Biochemist: The target is the ribonuclease P protein component of Streptococcus pyogenes serotype M1: MKKTYRVKREKDFQAIFKDGKSTANRKFVIYHLNRGQDHFRVGISVGKKIGNAVTRNAVKRKIRHVIMALGHQLKSEDFVVIARKGVESLEYQELQQNLHHVLKLAQLLEKGFESEEKH

The starting antibody Fv, numbered sequentially along each chain, with H: and L: marking heavy and light residues and target residues left unprefixed, is: VH: EVQLVQSGAEVKKPGSSVKVSCKASGGIFEDYAFSWVRQAPGQGLEWMGGINLLLDTTNYAQKFQGRVTITADESTSTAYMELSSLRSEDTAVYYCARRHLVNKTDPGSWGQGTLVTVSS VL: NFMLTQPHSVSESPGKTVTISCTRSSGSIADFFVYWYQQRPGSAPTTVIYRDDQRPSGVPDRFSGSIDSSSNSASLTISGLKTEDEADYYCQSSDDKGRLAVFGGGTKLTVL

Modelled complex:
Amino acid sequence: MKKTYRVKREKDFQAIFKDGKSTANRKFVIYHLNRGQDHFRVGISVGKKIGNAVTRNAVKRKIRHVIMALGHQLKSEDFVVIARKGVESLEYQELQQNLHHVLKLAQLLEKGFESEEKH
Amino acid sequence: EVQLVQSGAEVKKPGSSVKVSCKASGGIFEDYAFSWVRQAPGQGLEWMGGINLLLDTTNYAQKFQGRVTITADESTSTAYMELSSLRSEDTAVYYCARRHLVNKTDPGSWGQGTLVTVSS
Amino acid sequence: NFMLTQPHSVSESPGKTVTISCTRSSGSIADFFVYWYQQRPGSAPTTVIYRDDQRPSGVPDRFSGSIDSSSNSASLTISGLKTEDEADYYCQSSDDKGRLAVFGGGTKLTVL
Repeated sequence: MKKTYRVKREKDFQAIFKDGKSTANRKFVIYHLNRGQDHFRVGISVGKKIGNAVTRNAVKRKIRHVIMALGHQLKSEDFVVIARKGVESLEYQELQQNLHHVLKLAQLLEKGFESEEKH
Repeated sequence: EVQLVQSGAEVKKPGSSVKVSCKASGGIFEDYAFSWVRQAPGQGLEWMGGINLLLDTTNYAQKFQGRVTITADESTSTAYMELSSLRSEDTAVYYCARRHLVNKTDPGSWGQGTLVTVSS
Repeated sequence: NFMLTQPHSVSESPGKTVTISCTRSSGSIADFFVYWYQQRPGSAPTTVIYRDDQRPSGVPDRFSGSIDSSSNSASLTISGLKTEDEADYYCQSSDDKGRLAVFGGGTKLTVL
């Protein structure tokens, strides 16, 4: 994932957590904040409760792949994807469905796209 | 309704350790941050540390770094604070408090407090 | 680290309005949420303001919170003072990284 699509600065995370909106489903929590930008930026949080480093990196990789595959379907906001316990047991397709669902609940998907995952 | 119930009062000798529990009810346990706050007799509130269960992070006040350990057990919905190498100046009421990290309309809550007395 | 400075005590008559200040020594008061807690003698603290200016259910609307960036301070305002408002009041905020919490020294409110 290109660095321009990452939330990296602690101040930017702080702003998202303080001023942003939060939305959750059973597998993910999303914080998001529109800061008047040209494209999305994403931070990914997978805590030690999810598993060892191998497991956490596998979950992060799946999340990154789903986000990058959505691309321009994502609104131009800063958002943080936080994995809940249980995400580590999901196969890629189920993880994709859960992440897409919470992104839809958060209203982070651009309208006007037909069923890109039949959502 | 009571959301946080702490373990009972304890009397400890200098040099020993104490572990205070904080049983939570209501809500999804992992959506909270828990703080441990103490109050010595006649004194104000002093933050000792906290655990953010959503981000899975733990932070301690510099004064307590190395003596305090904060943990949580999701299966019992219980947060813990352990303070080691106790001194007489550690005599205080110890509070747990939690705040909701997801639901912005939940104001959080405080436990009833646990008196820890350190005396020889 | 930073400090949150509150007046040691304030007093005012029933029916009047009191404002308790909470001044941050470094970093911006506006960057992190401020919480206000009420503590009556022998009791645990209770939350009267959360997230700068939000009131929990059951807290009277005569309690309000505000932020003043120009003075780098937060305020708790209690209008229509009642004798039951007599308590200690604490503000709380976070450090510049959002990881550590700090309490103000507390303010004893006396309702004459």

Structural biologist: Every structure here is modelled, and every effect on binding is predicted rather than measured.

Biochemist: In the first round, is complex formation favoured or disfavoured by H:K104N with L:D96T?

Structural biologist: Disfavoured, in the prediction. H:K104 in CDR-H3 hydrogen-bonds to the backbone of G20 in a target loop, while the shorter asparagine finds no lasting partner. L:T96 gains a backbone hydrogen bond to Q14, but L:R99 loses its salt bridge to E10. Neither mutation is kept.

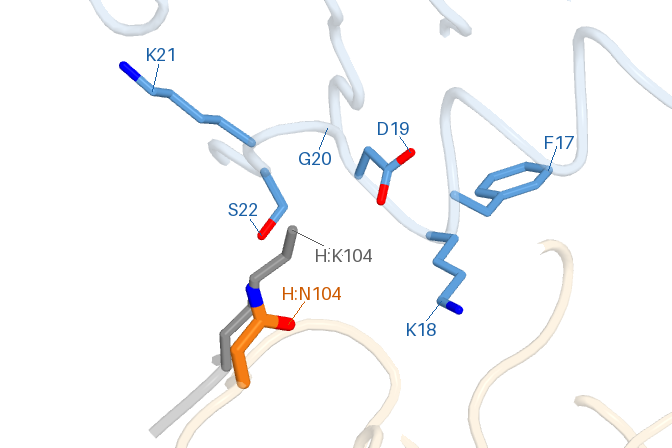
H:K104N beside target residues F17 to S22, with the old side chain gray, the new one orange and the target's residues blue. Each close-up shows one of several predicted models, with close polar atoms joined by dashes; some don't hold up in repeat predictions, and the text doesn't count them.

Biochemist: What happens to binding with L:F32V?

Structural biologist: Predicted binding stays put. This CDR-L1 position trades packing against the helical Q14 for a backbone hydrogen bond to K18, apparently an even exchange. The starting design stays.

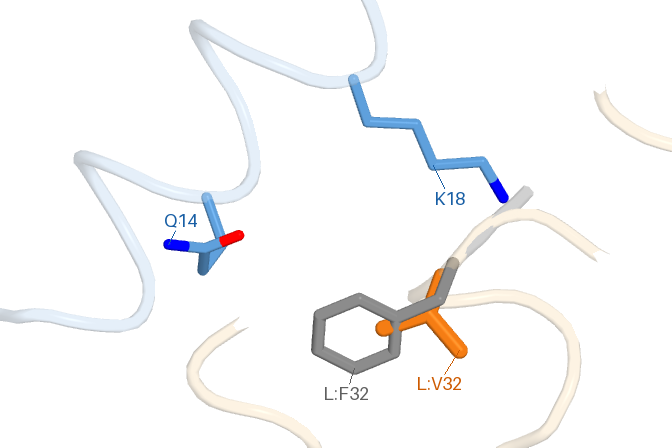
L:F32V with target Q14 and K18.

Biochemist: Is the variant with H:L101Y and L:K97Y a weaker or stronger partner?

Structural biologist: Weaker, the model suggests, so both are dropped. H:Y101 keeps the backbone hydrogen bond to Y31, and L:Y97 in CDR-L3 rests against K11 as well as E10. However, L:D52 loses its salt bridge to K18, and removing a positive charge beside E10 may also hurt.

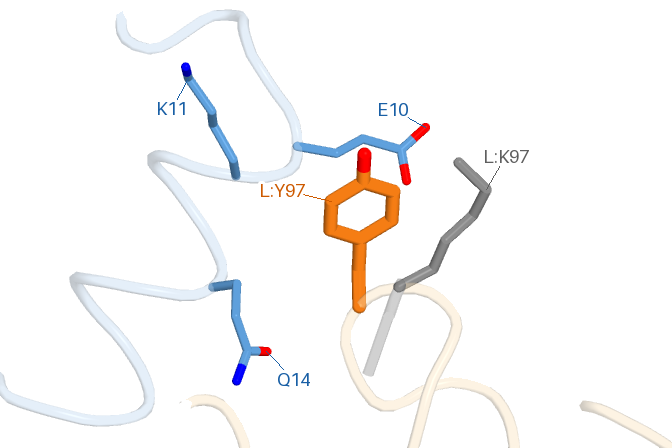
L:K97Y with target E10, K11 and Q14.

Biochemist: Is H:D31N with H:L101M beneficial, detrimental or neutral?

Structural biologist: Strongly detrimental, as computed, and not kept. Asparagine removes the charge that H:D31 in CDR-H1 pairs with R84. The variant cannot be placed reliably on the target, so its contacts cannot tell us which mutation matters.

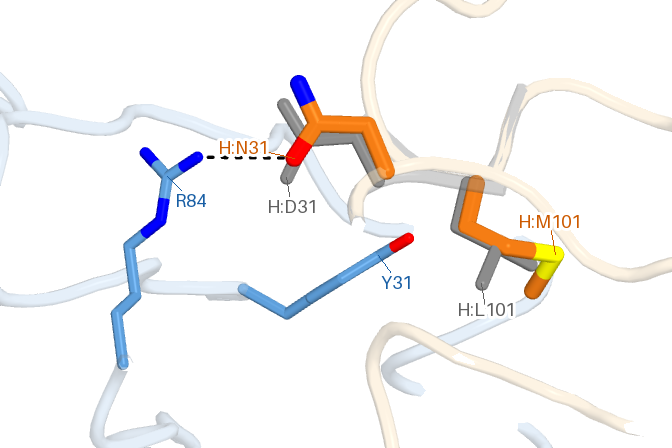
H:D31N and H:L101M with target Y31 and R84.

Biochemist: Is binding diminished in the H:L54M variant?

Structural biologist: Yes, predicted binding is greatly diminished, so leucine stays. H:L54 in CDR-H2 nestles against V29 and I82 on the target's strands. Methionine yields no trustworthy binding arrangement; perhaps this hydrophobic patch suits a compact, branched side chain better than a long, flexible one.

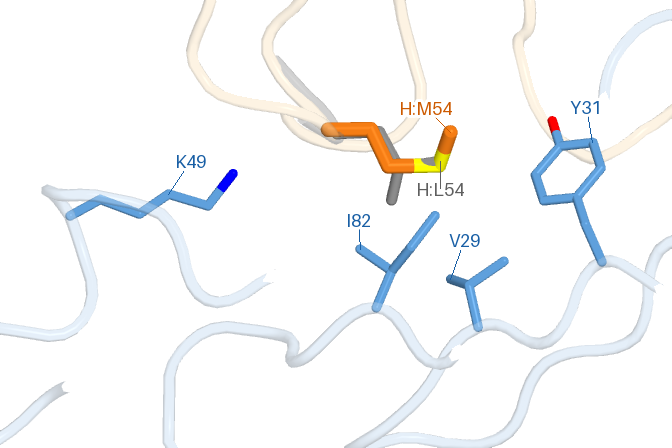
H:L54M with target V29, Y31, K49 and I82.

Biochemist: Do L:F32Q and L:K97R together favour or disfavour the complex?

Structural biologist: They are predicted to favour it, making this the best design so far. Glutamine replaces ring packing with a hydrogen bond to Q14, plausibly a better match for that polar side chain. L:R97 still lies against E10 and adds a backbone hydrogen bond to Q14. Either mutation could be responsible.

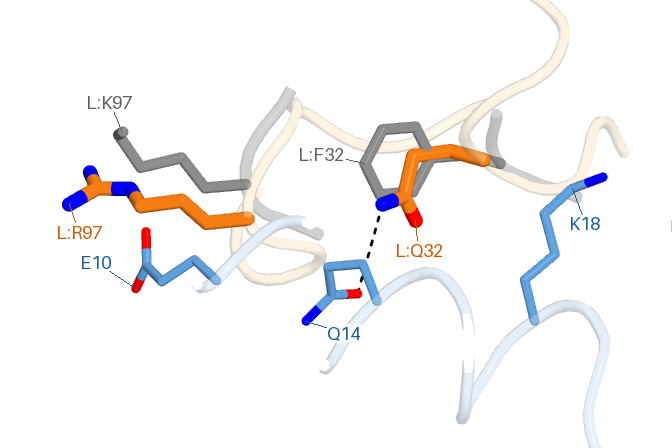
L:K97R and L:F32Q with target E10, Q14 and K18.

Biochemist: Starting from that design, what happens with H:K104P and L:R97K?

Structural biologist: Modelled binding decreases, and neither is kept. Proline has no amine to offer the G20 backbone and only grazes S22. L:K97 preserves arginine's contacts, which points toward H:K104P as the cause without isolating it.

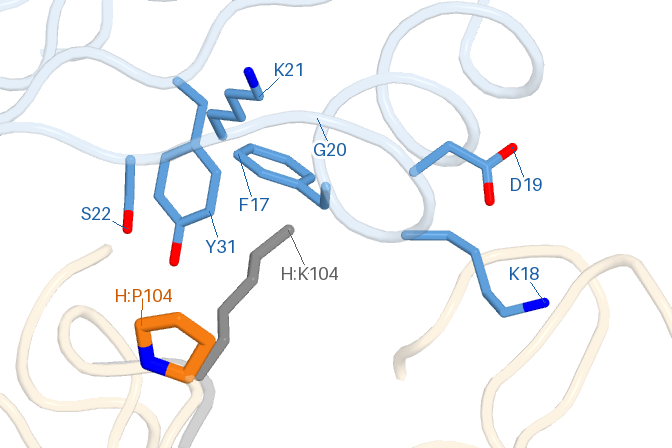
H:K104P with target F17 to S22 and Y31.

Biochemist: Does H:K104G with L:R99W make a weaker or stronger partner?

Structural biologist: Much weaker, by prediction. Glycine gives up the G20 hydrogen bond, and tryptophan in CDR-L3 reduces a salt bridge with E10 to a glancing touch. L:R97 also loses its packing there. Loosening two sites at once may explain the large drop, and both mutations are discarded.

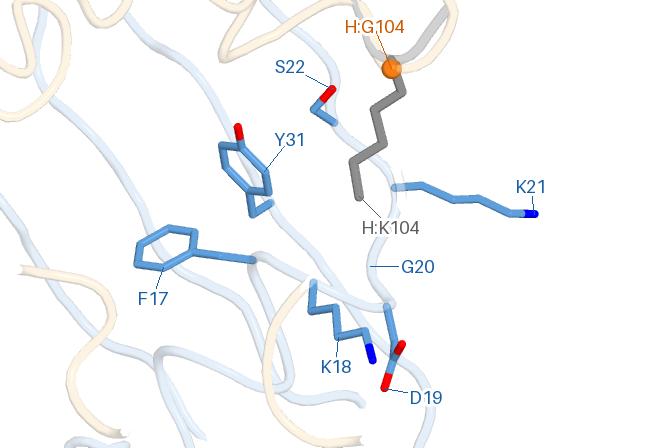
H:K104G with target F17 to S22 and Y31.

Biochemist: Which label fits H:H100N with H:T105G: beneficial, detrimental or neutral?

Structural biologist: Slightly beneficial in the model, so both carry forward. Neither CDR-H3 position holds a steady target contact before or after, though H:L54 gains packing against Y31. An indirect effect on loop shape is possible, but the contacts leave the cause open.

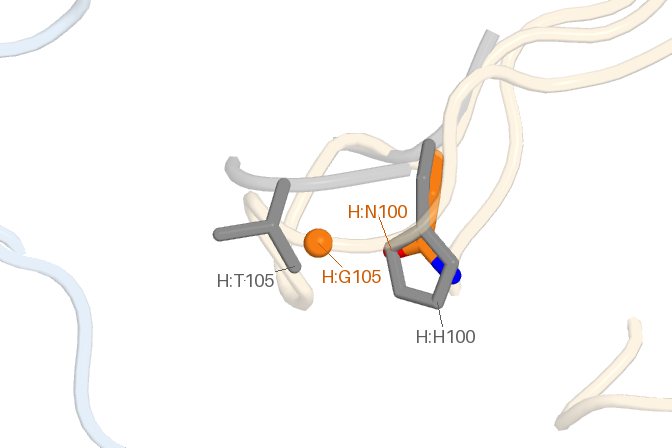
H:H100N and H:T105G, with no target residue close enough to draw.

Biochemist: Is binding diminished by H:D31Y with L:D52Y?

Structural biologist: Yes, it is expected to fall, so both aspartates stay. H:Y31 hydrogen-bonds to and leans on R84, while L:Y52 in CDR-L2 lies against K18. Each replaces a salt bridge, and neutral rings may compensate poorly. L:Q32 also loses its bond to Q14.

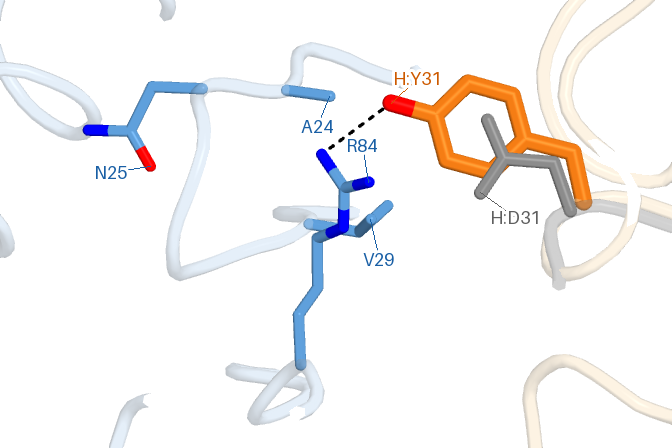
H:D31Y with target A24, N25, V29 and R84.

Biochemist: Is complex formation favoured or disfavoured by L:F33L with L:S94Y?

Structural biologist: Probably disfavoured, though the prediction is uncertain. Leucine packs against K18 as phenylalanine does, and neither serine nor tyrosine at L:94 engages the target steadily. H:K104 and L:R51 gain hydrogen bonds to the target backbone, while L:Q32 loses its bond to Q14. These mixed changes offer no clear explanation, and the pair is dropped.

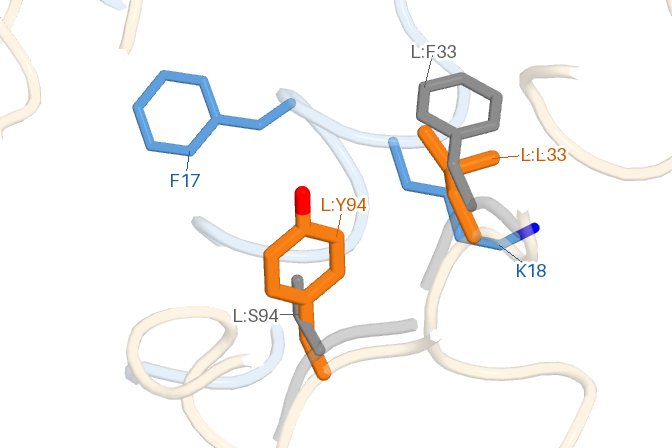
L:F33L and L:S94Y with target F17 and K18.

Biochemist: What happens to binding if L:D52Q comes in alone?

Structural biologist: Computed binding hardly moves, and aspartate stays. The K18 salt bridge fades to a faint contact, while H:K104 gains a hydrogen bond to the K18 backbone and L:R97 a salt bridge to E10. The original bridge seems replaceable.

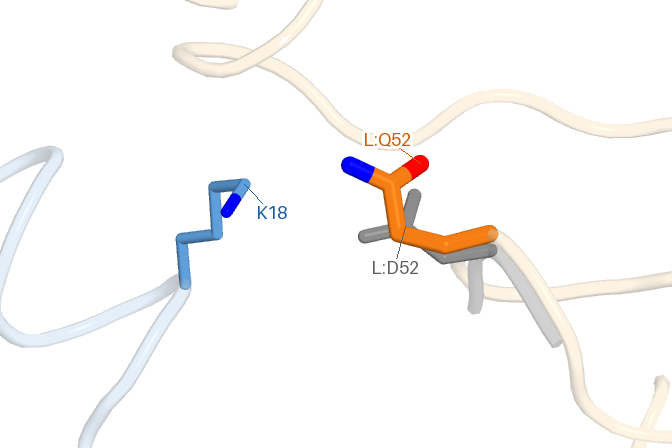
L:D52Q with target K18.

Biochemist: Is the variant with H:D31N and L:R97K weaker or stronger?

Structural biologist: Weaker, it appears from the model, and it is set aside. The salt bridge to R84 becomes a hydrogen bond, whereas L:K97 retains the E10 and Q14 contacts. Losing the negative charge is a plausible cause, even though neighbouring H:E30 picks up salt bridges to K49 and R84.

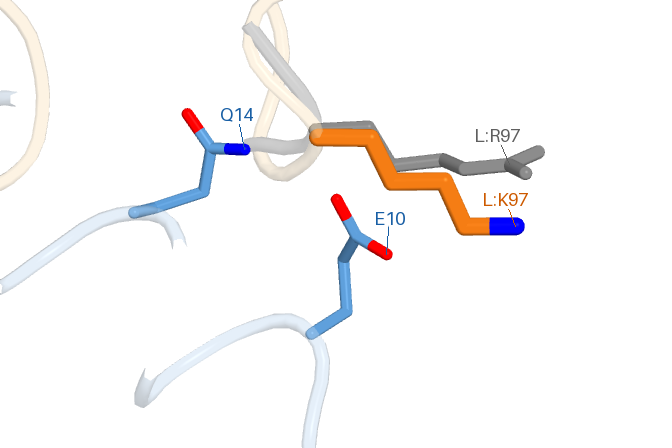
L:R97K with target E10 and Q14.

Biochemist: Would you call L:F33S beneficial, detrimental or neutral?

Structural biologist: Beneficial, as predicted, and it joins the best design so far. Serine in CDR-L1 gives up most of the ring's contact with K18. Meanwhile H:K104 adds hydrogen bonds to the F17 and K18 backbones and packs against Y31. Removing the ring may let that lysine settle against the end of the target helix, where backbone carbonyls can accept bonds from its amine.

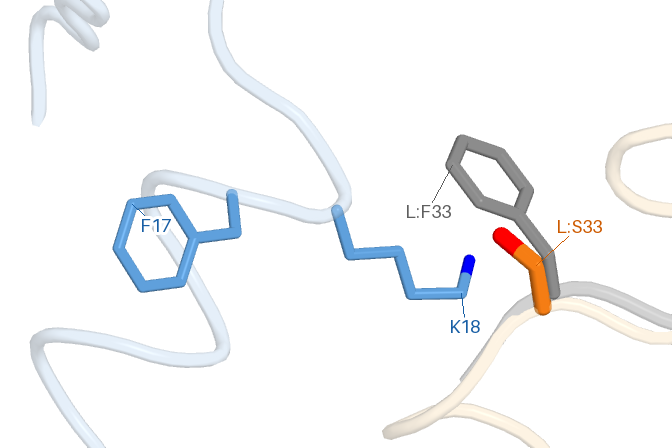
L:F33S with target F17 and K18.

Biochemist: Is binding diminished with H:K104W and L:Q32E?

Structural biologist: Yes, modelled binding is diminished, so neither stays. Tryptophan spreads over F17, G20, S22 and Y31 but forfeits lysine's bonds to the backbone. L:E32 still hydrogen-bonds to Q14 and now packs there too. Broader packing seems a poor substitute for the amine, although glutamate's charge could contribute.

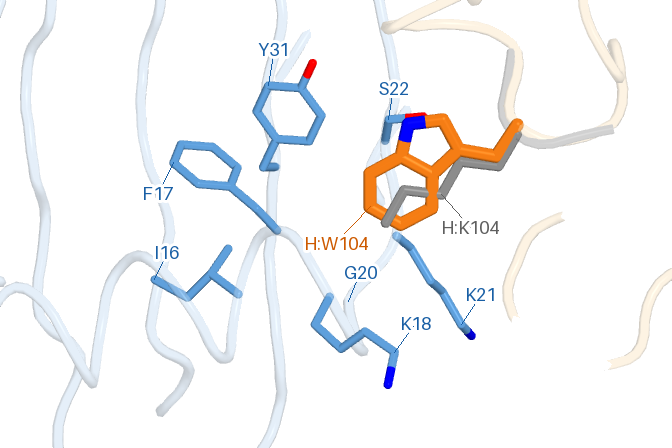
H:K104W with target residues including F17, K18, G20, S22 and Y31.

Biochemist: Does L:R97H favour or disfavour the complex?

Structural biologist: Neither; predicted formation is essentially unaffected. Histidine keeps the E10 packing and the backbone hydrogen bond to Q14, so neither appears to require arginine. The best design so far is unchanged.

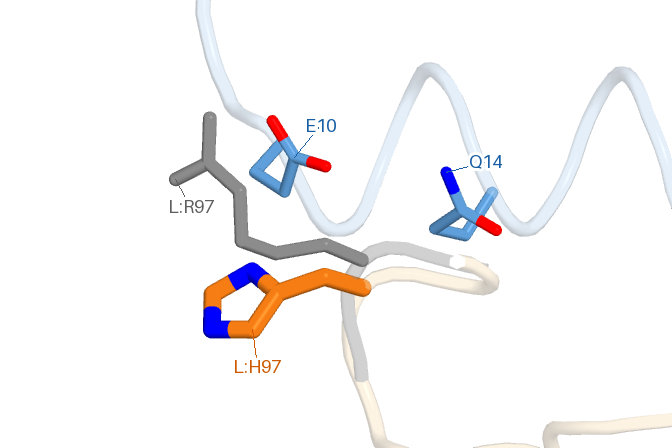
L:R97H with target E10 and Q14.

Biochemist: What does H:L101M do to binding by itself?

Structural biologist: Expected binding stays level, and leucine remains. The hydrogen bond to Y31 uses the antibody's backbone, which methionine supplies equally well. That casts suspicion on H:D31N in the fourth round, although the surrounding design differs.

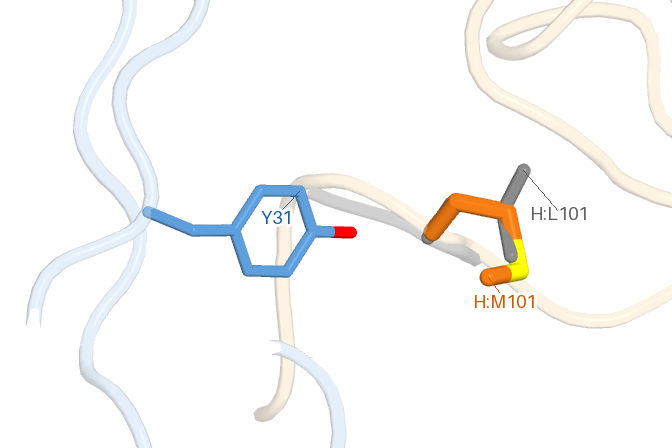
H:L101M with target Y31.

Biochemist: Do L:D52Y and L:R97K give a weaker or stronger partner?

Structural biologist: Weaker, according to the prediction, so both are dropped. Tyrosine swaps the K18 salt bridge for packing, L:Q32 loses its Q14 bond, and L:K97 keeps arginine's contacts. L:D52Q tolerates those same losses, so tyrosine's bulk or the accompanying lysine may be responsible.

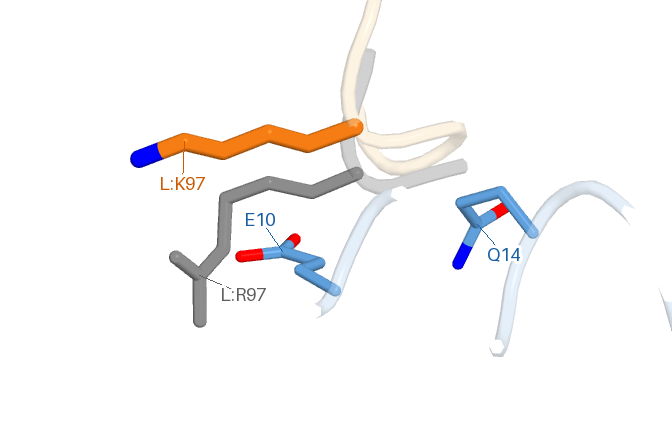
L:R97K with target E10 and Q14.

Biochemist: Choose one label for H:L101M with L:R97S: beneficial, detrimental or neutral.

Structural biologist: Neutral, as modelled, and not adopted. Both positions keep their backbone hydrogen bonds, to Y31 and Q14 respectively. Serine loses the packing against E10, apparently at little cost.

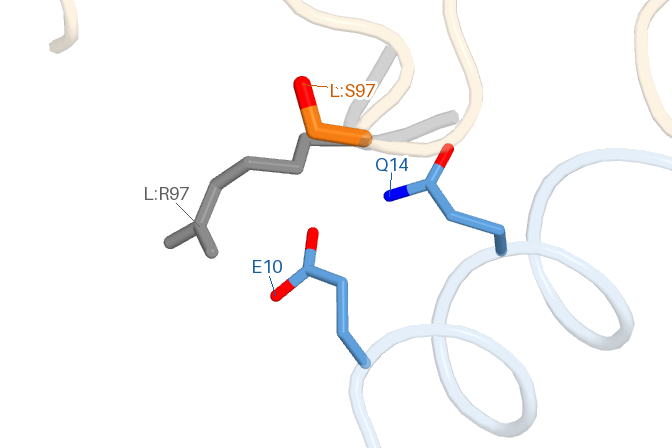
L:R97S with target E10 and Q14.

Biochemist: Which design is best overall?

Structural biologist: The one carrying H:H100N, H:T105G, L:F32Q, L:F33S and L:K97R. It has a confidently modelled interface and is predicted to bind far better than the start: VH: EVQLVQSGAEVKKPGSSVKVSCKASGGIFEDYAFSWVRQAPGQGLEWMGGINLLLDTTNYAQKFQGRVTITADESTSTAYMELSSLRSEDTAVYYCARRNLVNKGDPGSWGQGTLVTVSS VL: NFMLTQPHSVSESPGKTVTISCTRSSGSIADQSVYWYQQRPGSAPTTVIYRDDQRPSGVPDRFSGSIDSSSNSASLTISGLKTEDEADYYCQSSDDRGRLAVFGGGTKLTVL

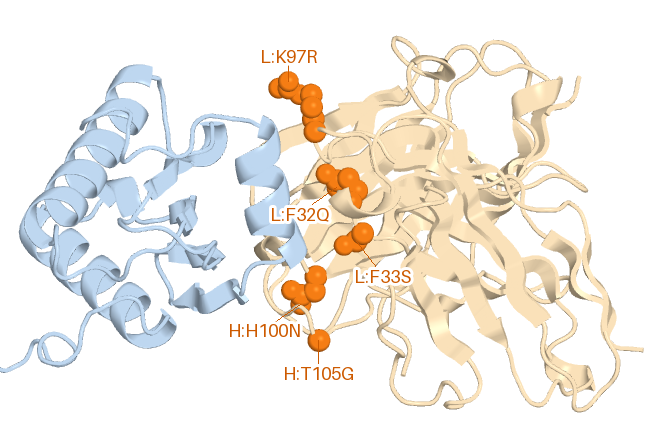
The whole final complex, with the target pale blue, the binder pale orange and side chains that differ from the start as orange spheres.

Biochemist: What does this target want from a binder?

Structural biologist: The predictions favour hydrophobic packing combined with well-placed polar groups. H:L54, H:L55 and H:V102 cover F17, V29, Y31 and I82 between them; only H:L54 is varied, and even methionine fares badly there. They also favour lysine at H:104, bonding to the backbone of F17, K18 and G20, together with a small serine at L:33.

Around these, they lean toward aspartate at H:31 for R84, arginine at L:99 for E10 and glutamine at L:32 for Q14. Those preferences, like every replacement of H:K104, come from paired mutations. H:101 and L:97 bond through their backbones and accept some substitutions, although every pair returning L:97 to lysine does worse. L:52 tolerates glutamine, while both pairs with tyrosine there lose ground. Above all, the predictions favour leaving H:L54 intact and avoiding trades of charged contacts for aromatic bulk.